# An antibody Fv against a stress-response A/B barrel protein

The target is a stress-response A/B barrel domain-containing protein from Vibrio ishigakensis: MTIQHYVLFKLNDSVPSDEVARGMLPFVAKLSGIPGVLSATFSQNGFQRDGNFDLMLQVSLQDKSALETYIAHPIHKRFSAQIQPFIETKVKFDRVMG

The starting antibody Fv: VH: EVQLEQSGAELMKPGASVKISCKATGYTFTNFLTEWIKQRPGHSLEWIGEILPADGDAYYNEKVKGKVTFTADASSNTAYMQLSSLTSEDSAVYYCARALIFILYWGQGTTLTVSS VL: DIELTQSPATLSVTPGDSVSLSCRASQSVYDFLHWYQQKSHESPRLLIKYADDLHSGIPSRFSGSGSGTDFTLSINSVETEDFGVYFCQQIKGMKQTFGGGTKLDIK

Predicted complex (target, then binder):
């Protein structure tokens, strides 16, 4: 059972969100190297609408064990450390796929 | 404004240990990676590693394994790099830098001279 | 490790000349490459981020180009304050690496 792991970020005003998105690309590219990660995609919000967040990370994971490995992995920790200064709010959603 | 103030120049003998400090102001120290970079005279810049002060996680270039230890003190907003078993090859300018998505904001450098 | 090879090692020019500095990576780094200027006895200063993105406050006579393995820093009409050493840095790998530098000297 593959897992779709979503993280939506609402950013503070310290840096424009398109600059954060571009700057995070090297870190996103490294996430695919974590065992059990099938893909990682980082997207900017397409439209300014009330309630929309700014950025989305989508990670496809082989199974729940891969999710646990991903969360604890040094590559994921460095991704989190790099984006943390820009985050106002983040929310997570894990979808189990058949 | 972002400032990184490093401790002063050090003159050391081979075999000794030294601790270089890097005091941060103008940003939330615990939320950013602190990078350490070495530059020997006439050589390029060499990434030594980094520390995240919030949890003390440190990552080292394998070339400095056993030579270097990073620590951070959140109460004083200061990162430290300790070098042990000094040799003449450790003579260099050492920089700390705040990383913002690998965009570096550099300290002024600390010159270390190791001579017998 | 991802090696960065800069050429030439030294470039002697007269103010007003236009120059190009090369950085070549041992494997593709996409556009994850930065350029720094280091003047004598100073820490490095960021010029170009992500191969072609001019950093805020850097004069428009500086520009960057390239992707993958071949990158170029260009300076149109060199000014006296531009003399110094220029380094490239790759940020694709977990381990960051720097090029050997190009020294820009007055002729």
């Amino acid at each position: 059972m593959t897992i779709q792991h979503y993280v939506l970020f609402k950013l503070n005003d310290s840096v424009p969100s398109d600059e954060v998105a571009r700057g995070m690309l090297p870190f996103v590219a490294k996430l695919s190297g974590i065992p059990g990660v099938l893909s990682a995609t980082f997207s900017q919000n397409g439209f300014q609408r009330d309630g929309n967040f700014d950025l989305m990370l989508q990670v496809s994971l082989q199974d729940k064990s891969a999710l646990e490995t991903y969360i604890a992995h040094p590559i994921h920790k460095r991704f989190s450390a790099q984006i943390q200064p820009f985050i106002e709010t983040k929310v997570k959603f894990d979808r189990v796929m058949g | 404004e972002v400032q990184l103030e490093q401790s002063g120049a050090e003159l050391m003998k081979p075999g000794a240990s030294v601790k270089i400090s890097c005091k941060a102001t103008g940003y939330t120290f615990t939320n950013f990676l602190t990078e350490w970079i070495k530059q020997r005279p006439g050589h390029s810049l060499e990434w030594i590693g980094e520390i995240l002060p919030a949890d003390g996680d440190a990552y080292y270039n394998e070339k400095v394994k056993g030579k270097v230890t990073f620590t951070a003190d959140a109460s004083s907003n200061t990162a430290y790099m300790q070098l042990s078993s000094l040799t003449s090859e450790d003579s260099a300018v050492y920089y700390c830098a705040r990383a913002l998505i690998f965009i570096l904001y550099w300290g002024q450098g600390t010159t270390l001279t190791v001579s017998s | 490790d991802i090696e960065l090879t800069q050429s030439p090692a030294t470039l002697s020019v007269t103010p007003g000349d236009s120059v190009s500095l090369s950085c070549r990576a041992s494997q593709s780094v996409y556009d994850f490459l930065h350029w720094y200027q280091q003047k004598s006895h100073e820490s490095p200063r960021l010029l170009i981020k992500y191969a072609d993105d001019l950093h805020s406050g850097i004069p428009s006579r500086f520009s960057g180009s390239g992707s993958g393995t071949d990158f170029t820093l260009s300076i149109n009409s060199v000014e006296t304050e531009d003399f110094g050493v220029y380094f490239c840095q790759q940020i694709k790998g977990m381990k960051q690496t720097f090029g050997g530098g190009t020294k820009l000297d007055i002729k």

The site spans two helical stretches of the target, E19 to K30 and P74 to F86, plus loop residue H73. Antibody residues are marked VH or VL, and unmarked residues are the target's. Numbering runs sequentially along each chain.

All structures and binding effects here are computed, and none is measured. Each round is compared with the parent sequence, the best design up to that point.

## The light-chain loops, CDR-H1 and CDR-H2

Round 1. What does VL F32Y + VL I91A, in CDR-L1 and CDR-L3, do?

Prediction: Predicted affinity is about the same, so the parent sequence stays. Neither the starting design nor this variant has a reliable pose, so the added hydroxyl and shortened side chain cannot be tied to contacts.

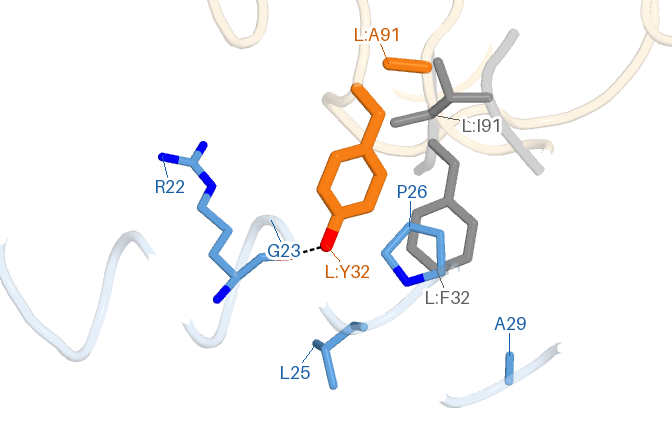
VL F32Y + VL I91A near R22, L25 and P26, with old side chains gray, new ones orange and target residues blue. Each close-up shows one of several predicted models, with close polar atoms joined by dashes; the discussion ignores those that don't recur across predictions.

Round 2. How does VL D31L + VL Y50F, in CDR-L1 and CDR-L2, fare?

Prediction: Predicted affinity decreases, and the pair is dropped. Both changes remove polar groups, but the pose remains too uncertain to explain the result.

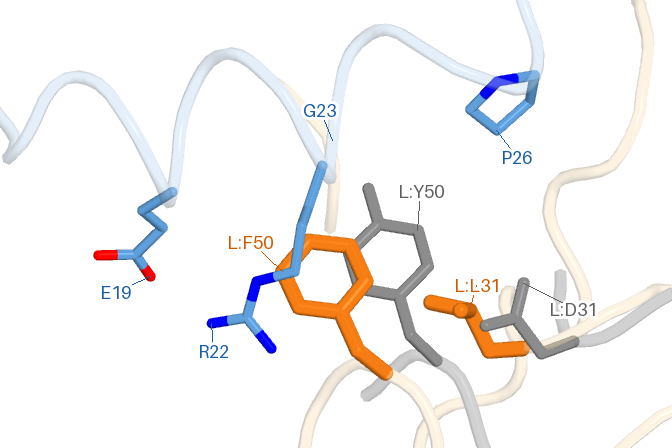
VL D31L + VL Y50F with E19, R22, G23 and P26.

Round 3. What follows from VH Y59K + VL I91L, in CDR-H2 and CDR-L3?

Prediction: The variant is predicted to bind worse and is set aside. A ring becomes a flexible positive side chain and a branch point moves, again without dependable contacts to interpret.

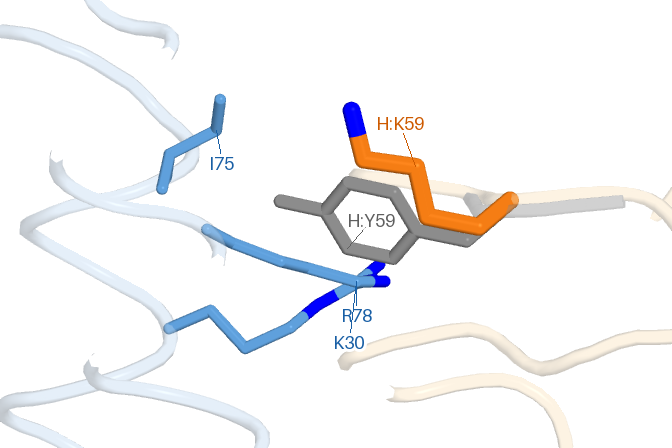
VH Y59K with K30, I75 and R78, the old binder overlaid on the new pose.

Round 4. What happens with VL G93W in CDR-L3?

Prediction: Predicted affinity falls, so glycine stays. Tryptophan adds bulk and limits backbone freedom, though the unresolved pose cannot show whether either matters.

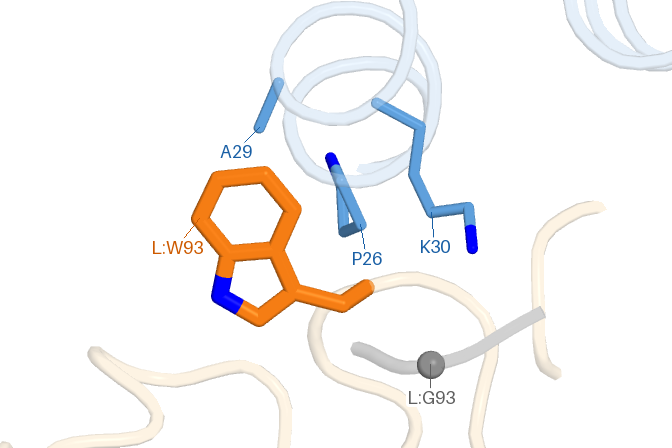
VL G93W with P26, A29 and K30.

Round 5. How does VH L33R + VH L52Y, in CDR-H1 and CDR-H2, compare?

Prediction: It is predicted to bind worse, and both leucines remain. The larger, more polar replacements yield no reliable pose, leaving the cause open.

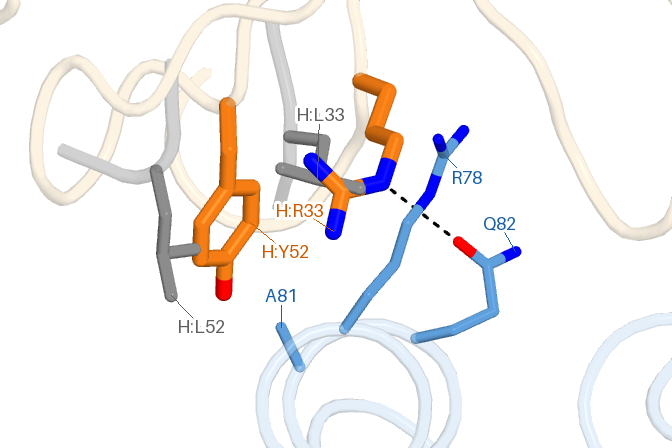
VH L33R + VH L52Y with R78, A81 and Q82.

## CDR-H3 and the surrounding loops

Round 6. What does VH I101L in CDR-H3 do?

Prediction: Predicted affinity increases, and this becomes the parent sequence. A reliable pose emerges, with VH L101 nestled against G23, M24 and F86 and a backbone hydrogen bond to Q82. Leucine branches farther from the backbone than isoleucine, which may suit this nonpolar patch between the helices.

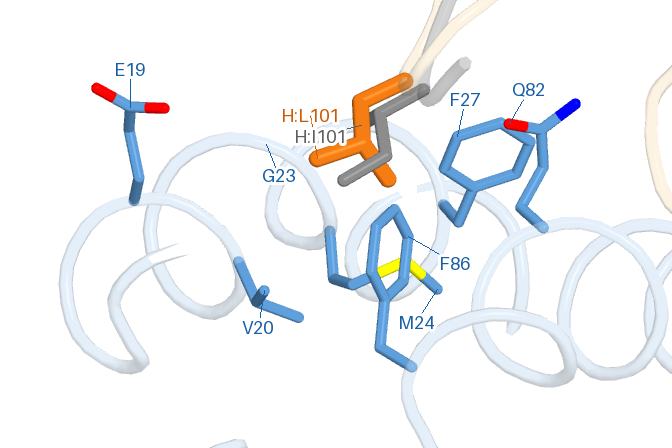
VH I101L with G23, M24, Q82 and F86.

Round 7. What is the effect of VH D57S + VH F102Y, in CDR-H2 and CDR-H3?

Prediction: The design is predicted to bind better, and both changes carry forward. VH position 57 gives up its salt bridge to K77 and keeps no stable contact, while VH D55 takes over that pairing. VH F102 lay against F27, whereas tyrosine only grazes E19.

Elsewhere, VH L100 gains packing on Q82 and P85, VH L33 leaves Q82, and VL D53 loses its salt bridge to R22. The benefit may come from this rearrangement, since the changed residues' own contacts do not explain it.

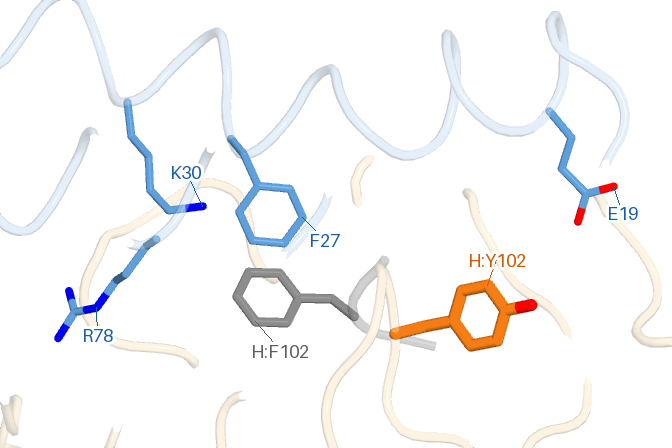
VH F102Y with E19, F27, K30 and R78.

Round 8. How does VH L101F + VL G93T, in CDR-H3 and CDR-L3, fare?

Prediction: Predicted affinity decreases, so neither is kept. Phenylalanine retains the nonpolar contacts and reaches V20, but the backbone hydrogen bond to Q82 disappears, as does VH L100's packing on Q82 and P85. VL position 93 only brushes K30 either way. The ring may displace the loop, although its effect is not isolated.

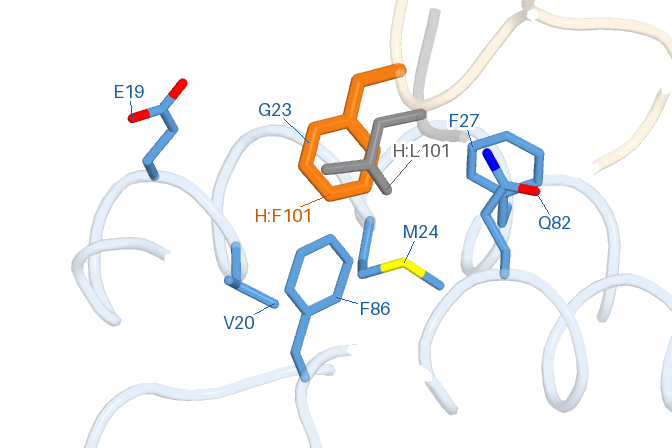
VH L101F with V20, G23, M24, Q82 and F86.

Round 9. What comes of VH A99Y + VL I91V, in CDR-H3 and CDR-L3?

Prediction: Predicted affinity rises sharply, giving a new parent sequence. Alanine hardly reached Q82, but VH Y99 packs against F27 and Q82 and makes a backbone hydrogen bond to Q82. VL V91 preserves isoleucine's contact with P26 and backbone hydrogen bond to K30.

VH L33 also gains packing on F27, VH L52 on R78 and VH D55 on K77. The ring plausibly fills empty space, but this round cannot divide the credit.

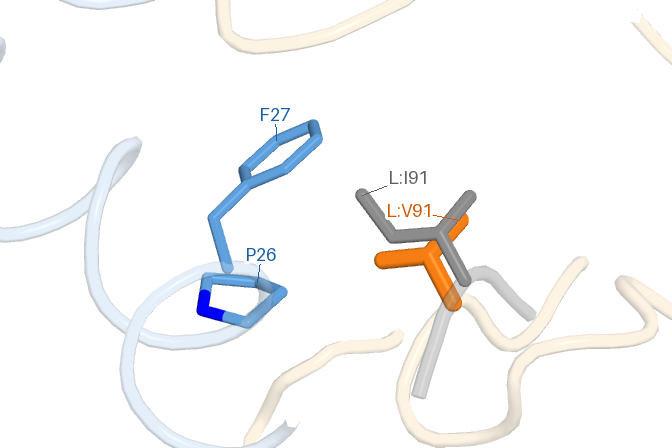
VL I91V with P26 and F27.

Round 10. What does VH L52Y + VH Y99N, in CDR-H2 and CDR-H3, do?

Prediction: The variant is predicted to bind far worse and is discarded. VH L52 lay across K77, R78 and A81, while tyrosine keeps only A81. VH N99 hydrogen-bonds to Q82 but lacks the ring's packing.

VH L33 shifts from F27 and R78 to A81, and VH D55 loses its packing on K77. New VH Y102 contacts with F27 and R78 apparently cannot compensate.

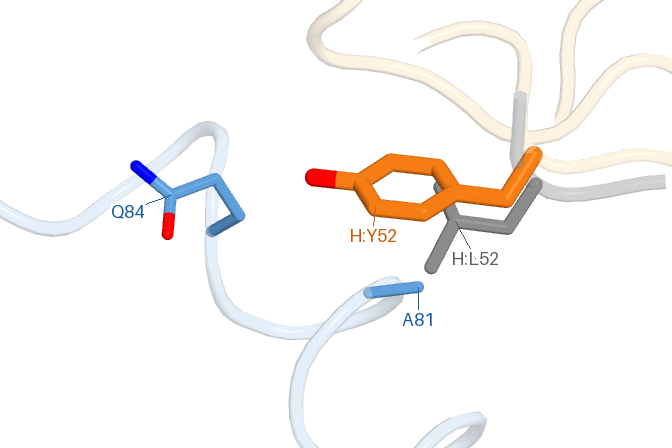
VH L52Y with A81 and Q84, the old binder overlaid on the new pose.

## Contacts along the two helical stretches

Round 11. What happens with VH F32Y in CDR-H1?

Prediction: Predicted affinity is essentially unchanged, and phenylalanine stays. Either ring rests on P85, so the hydroxyl seems to add little.

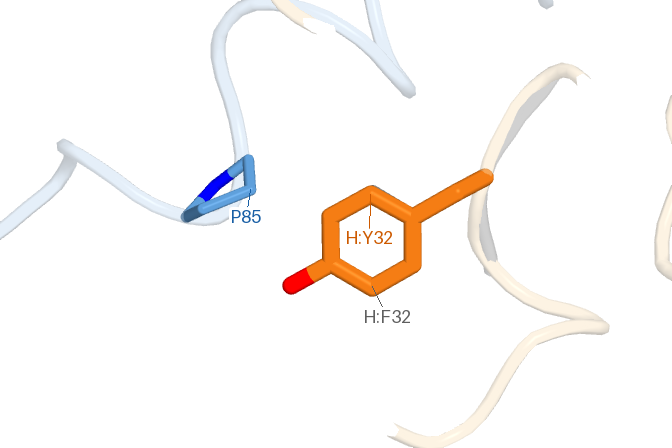
VH F32Y with P85.

Round 12. How does VH A58P + VL V91G, in CDR-H2 and CDR-L3, compare?

Prediction: Predicted affinity falls steeply, and the pair is dropped. Glycine gives up most of valine's contact with P26 and the backbone hydrogen bond to K30. VH position 58 skims R78 before and after, yet VH D55 loses a salt bridge to R78, VH S57 its packing on P74, and VH Y59 its packing on R78. Proline may distort CDR-H2 while glycine loosens CDR-L3.

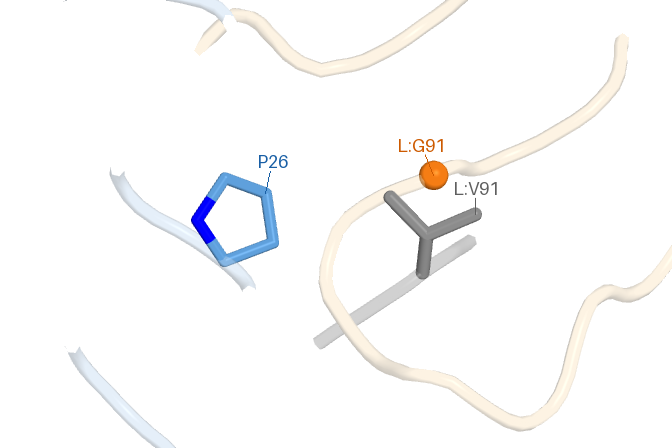
VL V91G with P26.

Round 13. What follows from VH L101R + VL F32Q, in CDR-H3 and CDR-L1?

Prediction: This design is predicted to bind much worse and is not kept. Arginine abandons V20, G23, M24 and the backbone bond to Q82, retaining F86 while reaching V15 and forming a salt bridge with E19. Glutamine keeps phenylalanine's contacts with L25 and P26 and adds a hydrogen bond to the R22 backbone.

The links from VH D55 to R78, VH Y102 to E19 and VL V91 to K30 break. The new polar contacts seem a poor trade for a filled nonpolar patch.

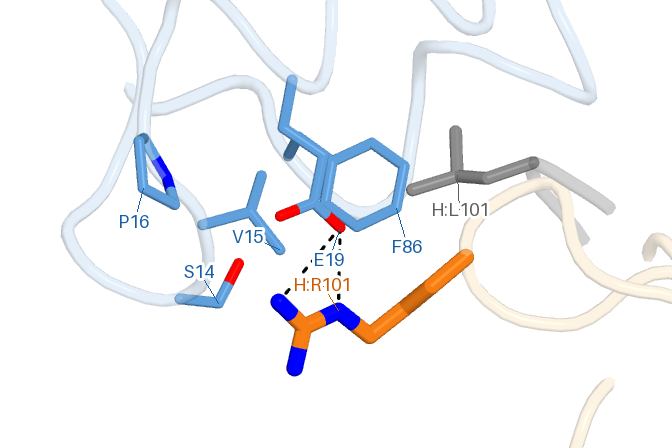
VH L101R with V15, E19 and F86, the old binder overlaid on the new pose.

Round 14. What does VL V91I in CDR-L3 do?

Prediction: Predicted affinity decreases, so valine stays. Contacts with P26 and K30 persist, but VH D55 loses its salt bridge to R78 and VH L101 leaves V20. The extra carbon may nudge the whole Fv. This isolated reversal suggests that valine contributed in round 9.

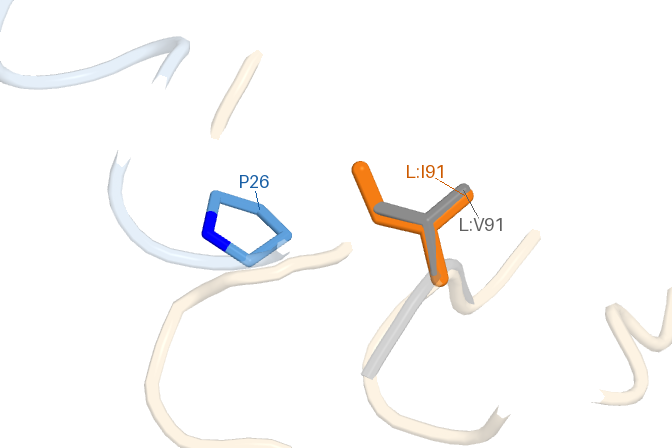
VL V91I with P26.

Round 15. How does VH S57D + VL D31E, in CDR-H2 and CDR-L1, fare?

Prediction: Predicted affinity holds roughly steady, and the parent sequence stands. VH S57, which in this parent touches P74 and hydrogen-bonds to R78, gives way to an aspartate that forms a salt bridge with R78. VL M94 gains packing on R78, while VH D55 and VH Y59 lose their contacts with it, so the exchanges may cancel. Either acid at VL position 31 pairs with R22.

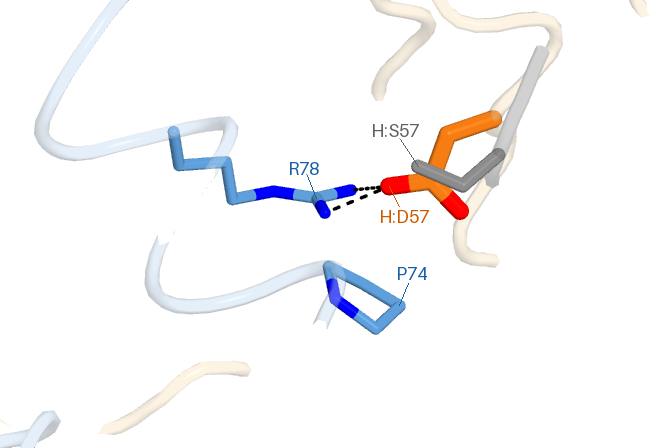
VH S57D with P74 and R78.

Round 16. What is the effect of VL F32S in CDR-L1?

Prediction: The variant is predicted to bind worse, and phenylalanine remains. Serine scarcely reaches L25 and P26, where the ring packed. VL V91 loses its hold on P26 and K30, and VH D55 its salt bridge to R78. A large side chain here probably supports neighboring contacts too.

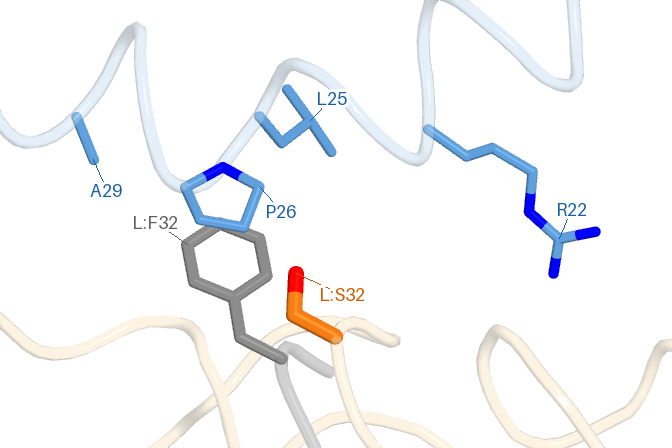
VL F32S with R22, L25, P26 and A29.

## What the target wants from a binder

The best design comes from round 9 and carries VH D57S + VH A99Y + VH I101L + VH F102Y + VL I91V. It has a confidently modelled interface and is predicted to bind far better than the start.

Its sequence: VH: EVQLEQSGAELMKPGASVKISCKATGYTFTNFLTEWIKQRPGHSLEWIGEILPADGSAYYNEKVKGKVTFTADASSNTAYMQLSSLTSEDSAVYYCARYLLYILYWGQGTTLTVSS VL: DIELTQSPATLSVTPGDSVSLSCRASQSVYDFLHWYQQKSHESPRLLIKYADDLHSGIPSRFSGSGSGTDFTLSINSVETEDFGVYFCQQVKGMKQTFGGGTKLDIK

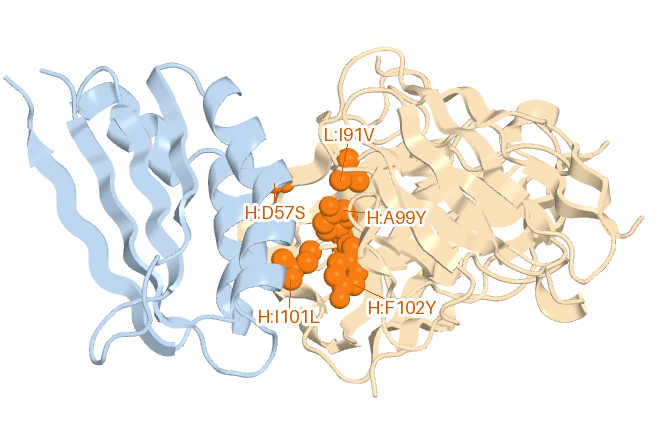
The final complex, with the target pale blue, the binder pale orange and side chains that differ from the start as orange spheres.

The predictions favor a closely fitted hydrophobic center. VH L101 covers V20, G23, M24 and F86, VH Y99 lays a ring against F27 and Q82, and both hydrogen-bond to Q82 through the backbone. VH L33, VH L52 and VH L100 extend this packing. Around P26, the favored side chains are a ring at VL position 32 and a compact valine at VL position 91, with VL Y50 alongside. P85 accepts phenylalanine or tyrosine at VH position 32.

In the model, acids meet the target's arginines: VH E50 and VH D55 pair with R78, and VL D31 and VL D52 with R22. VL D53, however, sits near the like-charged E19.

The predictions disfavor isoleucine at VH position 101 or VL position 91, and serine at VL position 32. On the weaker evidence of paired changes, they also argue against a ring or positive charge at VH position 101, tyrosine at VH position 52, asparagine at VH position 99, proline at VH position 58 and glycine at VL position 91.